# Design review: a nanobody against Bosea RelE

The target was the addiction module toxin RelE from Bosea.

Target sequence: MGDVYKFKPFARYARKAGISDAMLCRAAQEIEAGRVDADLGGGVVKQRVARDGEGRSGGFRTIVLFRVGTSLFFIRGFARNERDNITAVELTLLKQASAVTLSLPPAAIQKAIAAGEIIEIDCGVRS

Starting nanobody, numbered sequentially along the chain: EVQLVESGGGLVQAGGSLRLSCVASGISISMNFMAWYRQPPGNERDWVATIFLSGTQYADSVKGRFTVSRDNAKNTLYLQMNSLEPEDTATYYCWDLMDDIWGQGTLVTVSS

A model of the two together, with the target as the first chain:
Amino acid sequence: MGDVYKFKPFARYARKAGISDAMLCRAAQEIEAGRVDADLGGGVVKQRVARDGEGRSGGFRTIVLFRVGTSLFFIRGFARNERDNITAVELTLLKQASAVTLSLPPAAIQKAIAAGEIIEIDCGVRS
Amino acid sequence: EVQLVESGGGLVQAGGSLRLSCVASGISISMNFMAWYRQPPGNERDWVATIFLSGTQYADSVKGRFTVSRDNAKNTLYLQMNSLEPEDTATYYCWDLMDDIWGQGTLVTVSS
Repeated sequence: MGDVYKFKPFARYARKAGISDAMLCRAAQEIEAGRVDADLGGGVVKQRVARDGEGRSGGFRTIVLFRVGTSLFFIRGFARNERDNITAVELTLLKQASAVTLSLPPAAIQKAIAAGEIIEIDCGVRS
Repeated sequence: EVQLVESGGGLVQAGGSLRLSCVASGISISMNFMAWYRQPPGNERDWVATIFLSGTQYADSVKGRFTVSRDNAKNTLYLQMNSLEPEDTATYYCWDLMDDIWGQGTLVTVSS
């Protein structure tokens, strides 16, 4: 079971969008179970997350995350009225950013956590 | 409110150098996915360079000539442009991928 993280800018987005850590944990569990909405390659995943108290078709938000080793890093979301298409150039950049994240040594991740720039999401004890 | 403001553009002769700045407000850029794009006259925006955490990437056309960097204390992204060519003429934009916010751009004109 890999760790689940969010970058601080994503945490700001999630708070404004009403996306709780519980919703992110459920998304992480679905991805680990192989239920990936859009695997864009290079570790980049685009996933729909249902908002609490709403059905999937009427109240979801689209988010982007990196699958880095066994860990997940939530990085970006889309506004309610924003189109969620990612251009070929943007996708190339996201894949490069995923590769940079993969290259981080554990000490750099821990330093970023201590500084509050990366936030670990406590999804509890799972496989 | 998140804002990005580019500056430092101008007219420069081929072979010259210019440093662009992008000042961010409303966010800290230290963990943001930041990029430079440029839009040549009459064309679409082209990717130039990206900085994220300790990593950088460059378009092949600028590699070795341009350097992206940031100063977290000043909350500012930089693009150092050396050995400028007329083909580098464009409006240059900084972009914050995580917030999907663009600056208004700064014009760079490289004369032959």

Every structure and outcome described here came from a prediction, and none from an experiment.

## Contacts from the three CDRs

D100->Y, in the binder's CDR3, was predicted to be neutral for binding. The aspartate had formed a salt bridge with target R76 while sitting close to the like charge of target E82. Tyrosine gave up both and instead lay against target E90 and hydrogen-bonded to it. The gains and losses may have cancelled, and the starting sequence remained the working design.

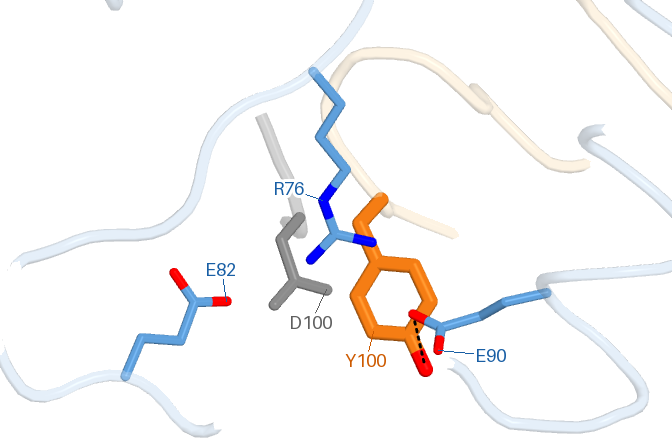
D100->Y with target R76, E82 and E90; in all close-ups the old side chain is gray, the new one orange and the target's residues blue. The close-ups each come from a single predicted structure, whose polar contacts are dashed; only those that persist from model to model count as bonds in the text.

The F52->Y variant, altered in CDR2, was predicted to gain a great deal of affinity. Phenylalanine had rested against target F7, A97 and V100. Tyrosine kept those contacts and added a hydrogen bond to T101 on the target helix, although binder Y37 lost touch with target L93. The hydroxyl probably anchored a ring that already suited this nonpolar surface. This became the working design.

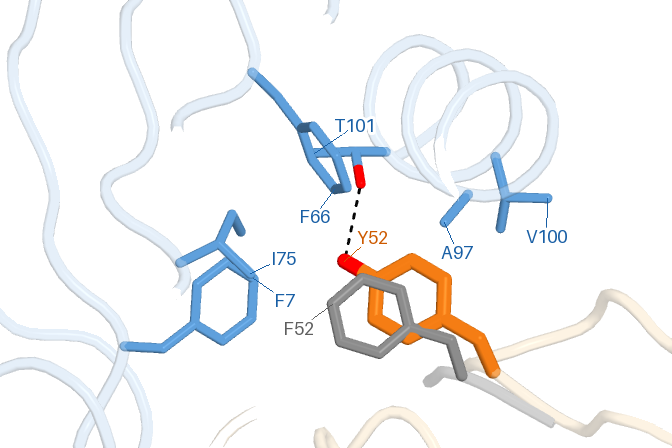
F52->Y with target F7, F66, I75, A97, V100 and T101.

With L97->W in CDR3, modelled binding rose again. Leucine had reached only target L94. Tryptophan kept that contact, extended to V64, I75 and R76 on the target's strands, and gained a backbone hydrogen bond to R76. The broad ring seemed to span a gap between helix and strands that leucine could not. The mutation was kept.

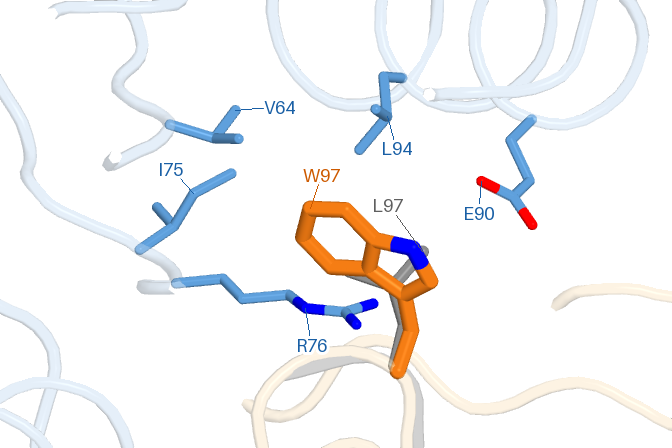
L97->W with target V64, I75, R76, E90 and L94.

F33->M + G55->M, in CDR1 and CDR2 respectively, made a tighter binder in the prediction. At binder position 33, methionine retained phenylalanine's contacts with target L93 and L94 but not A97. At position 55, where glycine had only grazed target V100, methionine lay across target Q96 and A97. Binder M98 also lost contact with target I75. The flexible side chains may have covered the helix better together, but neither was tested alone, so neither could take the credit. Both joined the working design.

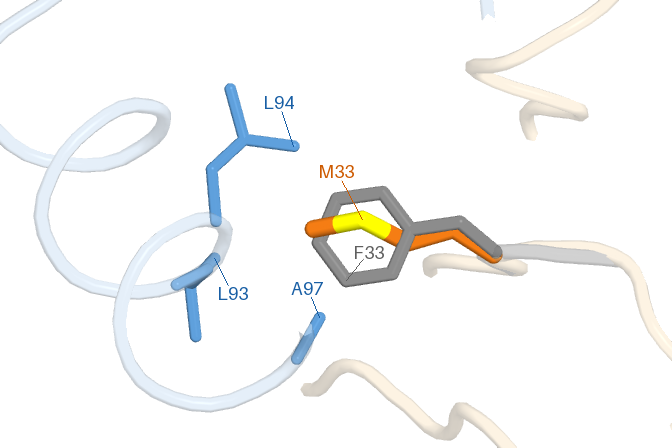
F33->M with target L93, L94 and A97.

## Binder position 52

Against the working design, Y52->L was predicted to bind far worse. Leucine settled on target L93, L94 and A97, giving up F7, V100 and the hydrogen bond to T101. Its neighbors shifted too: binder M33 and W47 lost target L93, and new contacts such as binder S30 with target E117 did not compensate. Hydrophobic character alone appeared insufficient here, and tyrosine stayed.

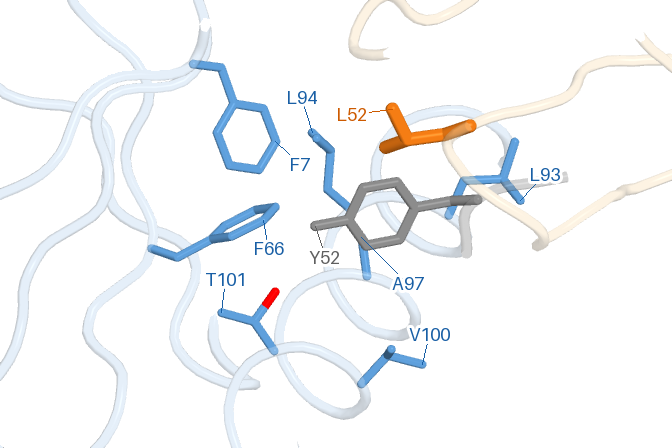
Y52->L with target F7, F66, L93, L94, A97, V100 and T101.

The reversion Y52->F was also predicted to be strongly unfavorable. The ring still found ample nonpolar contact, with target F7, F66, L93, L94 and A97, but it left V100 and could not hydrogen-bond to T101. Binder L53 also came away from target V100 and L104. Since only a hydroxyl had been removed, the result suggested that the bond to T101 held the ring, and the loop around it, in place. The reversion was dropped.

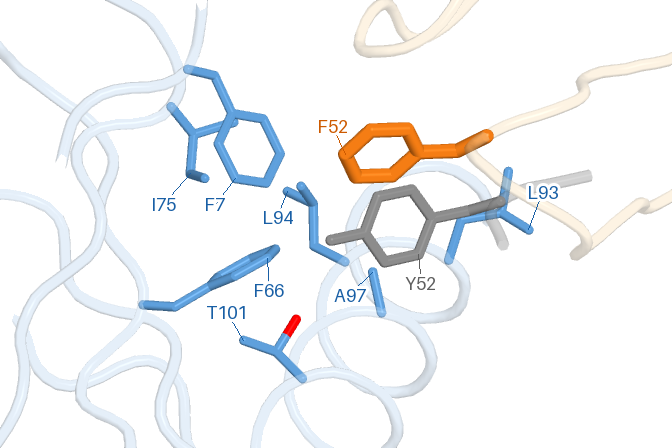
Y52->F with target F7, F66, I75, L93, L94, A97 and T101.

## Binder position 97

The W97->Y variant was expected to keep about the affinity of the working design. Tyrosine held on to target R76 and L94 but lost V64, I75 and the backbone hydrogen bond. In exchange it touched and hydrogen-bonded to target E90, while binder M98 regained target I75. The trade looked even, and tryptophan stayed.

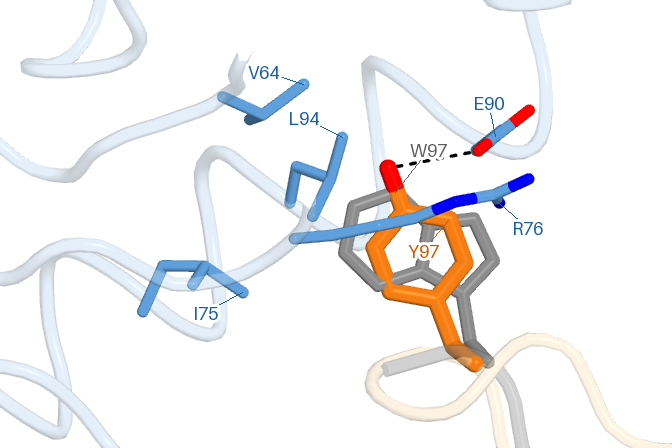
W97->Y with target V64, I75, R76, E90 and L94.

With W97->F, modelled binding likewise held steady. Phenylalanine contacted only target R76 and L94, with no hydrogen bond to replace the one lost, so tryptophan's extra contacts appeared dispensable. What the three aromatic residues shared, and the original leucine lacked, was contact with R76, plausibly because a flat ring lies well along an arginine side chain. The working design was unchanged.

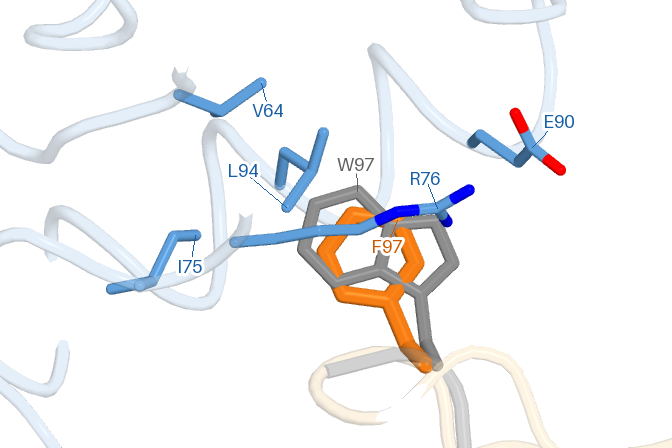
W97->F with target V64, I75, R76, E90 and L94.

## CDR2 along the target helix

T50->N made a looser binder in the prediction and was not kept. Asparagine touched target L93 just as threonine had, but binder W47 and Q57 both lost that leucine, while binder M33 gained target A97. A more polar amide without threonine's methyl group may have disturbed the cluster around L93.

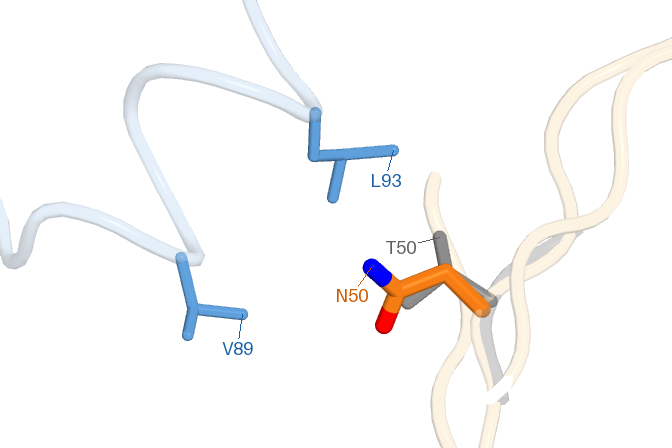
T50->N with target V89 and L93.

Compared with the working design, S54->L was predicted to bind about equally well. Serine had only brushed target V100, and leucine made no lasting contact with the target at all. The added hydrophobic bulk apparently had nothing to rest against, so serine stayed.

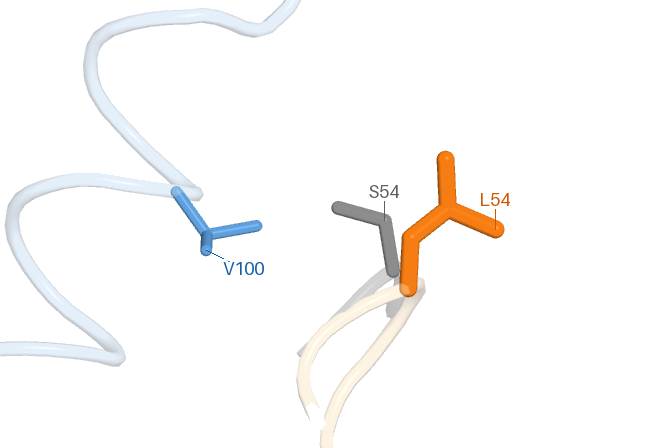
S54->L with target V100.

Y52->S was predicted to be highly unfavorable and was set aside. Serine lost target F7 and the hydrogen bond to T101, and only skimmed A97 and V100. Binder M55 moved from target Q96 toward V100, binder Q57 lost target L93, and binder W97 lost its backbone bond to target R76. A hydroxyl seemed of little use without the ring that filled the site and carried it to T101.

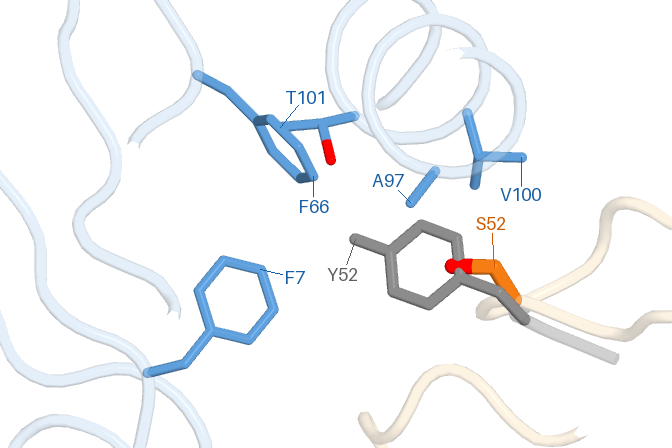
Y52->S with target F7, F66, A97, V100 and T101.

## Around target P9

The N32->L variant, in CDR1, was expected to retain roughly the same affinity. Leucine made fuller contact with target P9 than asparagine had, and binder I27 joined it there. Binder S30 gained a hydrogen bond to target E117, while binder Y52 lost target V100. The extra contacts brought no clear net benefit, and the mutation was not adopted.

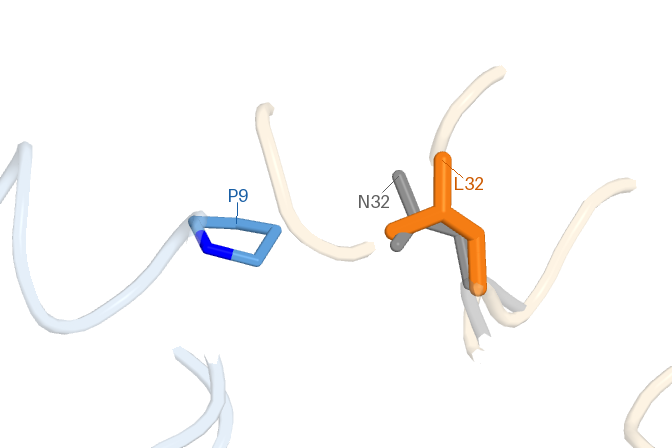
N32->L with target P9.

With M98->T in CDR3, modelled binding dropped. Methionine had touched both F7 and P9 of the target, whereas the shorter, branched threonine reached only P9. Losing nonpolar cover over F7 was the likely cost, and methionine stayed.

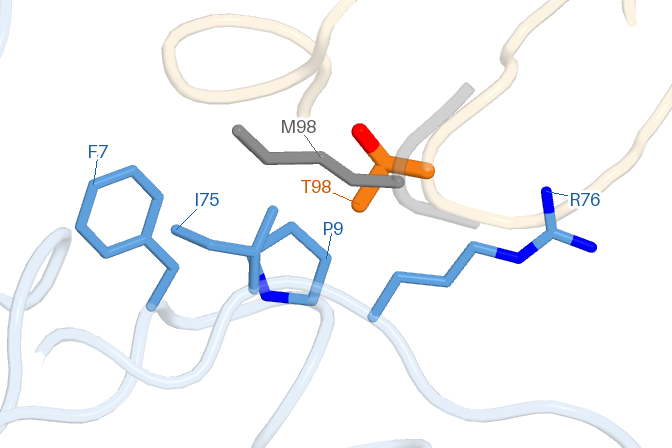
M98->T with target F7, P9, I75 and R76.

## The CDR2 and CDR1 loops

S54->R made the binder neither tighter nor looser in the prediction. Unlike serine, arginine lay properly against target V100 and hydrogen-bonded to target S103. Such contacts at the edge of an interface may barely repay the cost of ordering a long side chain. As with leucine at this position, the working design stood.

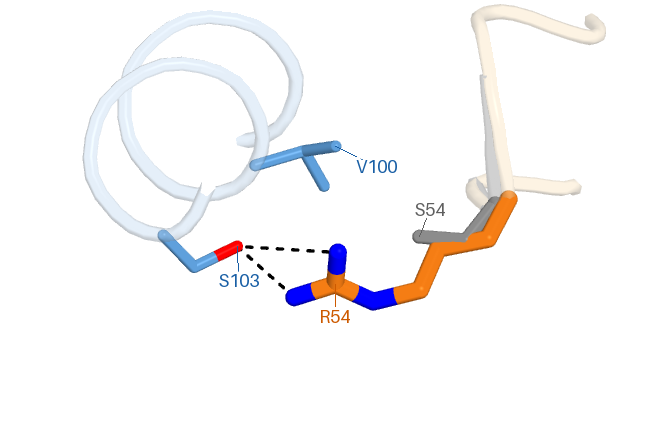
S54->R with target V100 and S103.

Relative to the working design, Y52->D + S54->P was predicted to bind far worse and was discarded. No reliable bound arrangement emerged, so there were no new contacts to interpret. Aspartate would have put a charge where tyrosine had met target F7, A97 and V100, and proline could have constrained the CDR2 backbone. The earlier sensitivity of binder position 52 made aspartate a suspect, but the two effects could not be separated.

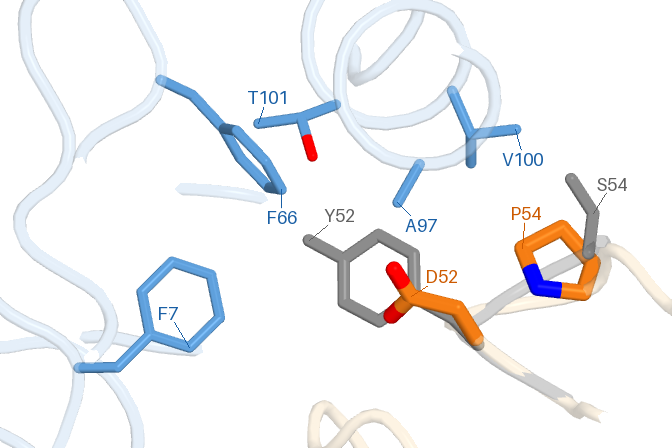
Y52->D + S54->P, overlaid on the working design's pose, with target F7, F66, A97, V100 and T101.

Y52->E was predicted to be severely unfavorable on its own. Again the binder could not be placed on the target with confidence. Glutamate can accept hydrogen bonds, but replacing tyrosine's ring with a carboxylate beside target F7, A97 and V100 probably cost both shape fit and hydration. Tyrosine was retained.

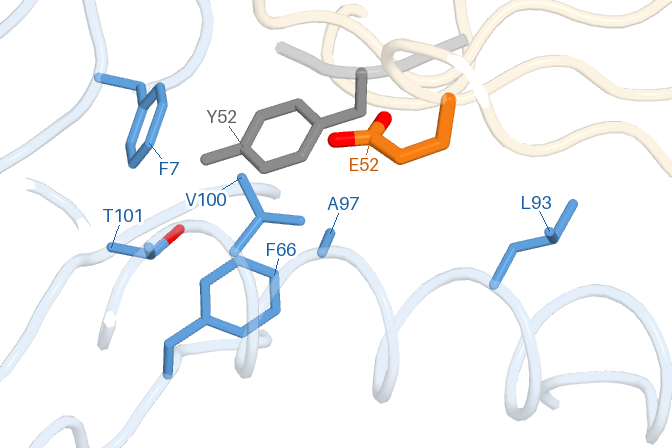
Y52->E with target F7, F66, L93, A97, V100 and T101.

The S28->R variant, in CDR1, was expected to bind about as well as the working design. Serine had hydrogen-bonded to target E117. Arginine lay against that residue instead, without forming the salt bridge their opposite charges might suggest. One modest contact seemed to have replaced another, and serine stayed.

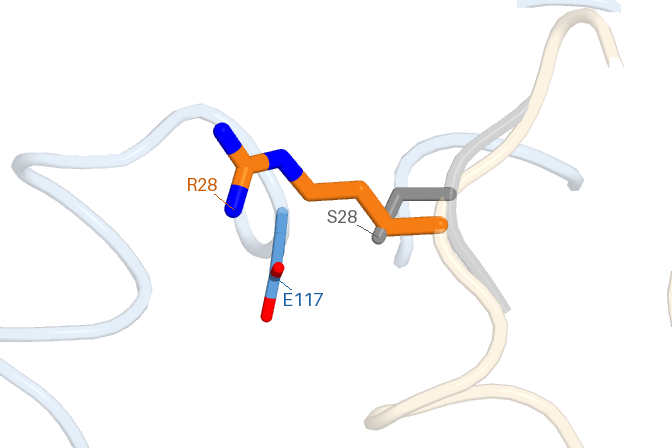
S28->R with target E117.

With Y52->R, modelled binding fell steeply, and the mutation was rejected. The complex had no dependable geometry to set against tyrosine's contacts with target F7, A97, V100 and T101. Arginine's length and hydrogen-bond donors were apparently no substitute for the phenol ring, and a positive charge suited the site no better than a negative one.

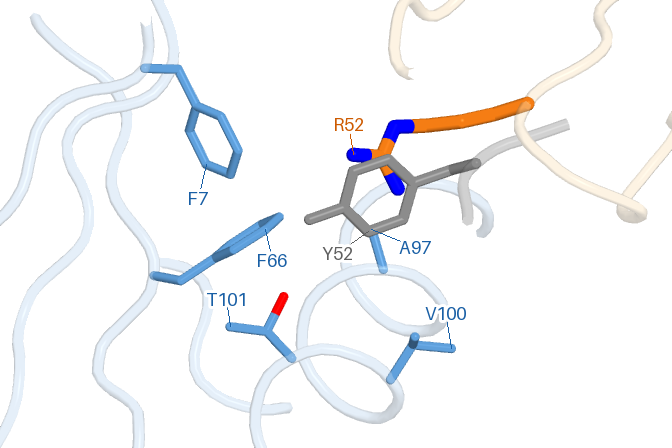
Y52->R with target F7, F66, A97, V100 and T101.

## The interface as a whole

The best design carried F33->M + F52->Y + G55->M + L97->W. It was predicted to bind far better than the starting nanobody, with a confidently modelled interface.

Final sequence: EVQLVESGGGLVQAGGSLRLSCVASGISISMNMMAWYRQPPGNERDWVATIYLSMTQYADSVKGRFTVSRDNAKNTLYLQMNSLEPEDTATYYCWDWMDDIWGQGTLVTVSS

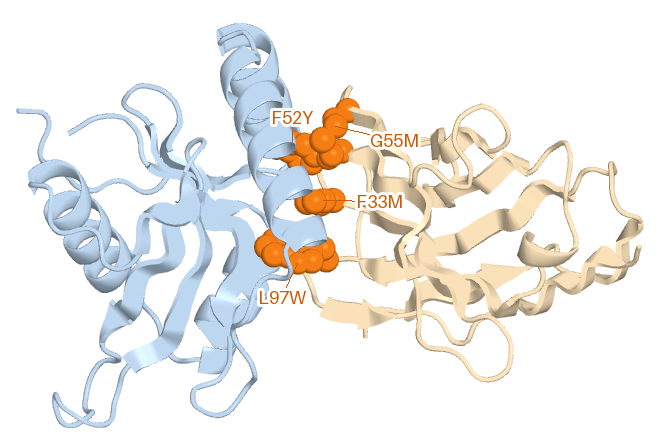
The final complex, with the target in pale blue, the binder in pale orange and the side chains that differ from the start as orange spheres.

The predictions favored a binder that covered the nonpolar face of the target helix, from V89 to T101, and reached onto the neighboring strands. Above all they favored tyrosine at binder position 52, with its ring against target F7, A97 and V100 and its hydroxyl bonded to T101. At binder position 97 they favored an aromatic ring touching target R76 and L94, with tryptophan, tyrosine and phenylalanine about equal. They preferred methionine to threonine at position 98, over target F7, and threonine to asparagine at position 50, beside target L93. The methionines at positions 33 and 55 were supported only as a pair.

Around this core, binder E1, D99 and D100 formed modelled salt bridges with target K16, R12 and R76, respectively. Only the last was tested, and it could be traded for contact with target E90. Binder positions 28, 32 and 54 tolerated the single mutations tried but offered no predicted gain. The changes to avoid were shortening the side chain at position 98, adding polarity at position 50 and, most of all, removing the ring or hydroxyl of Y52 or putting a charge in its place.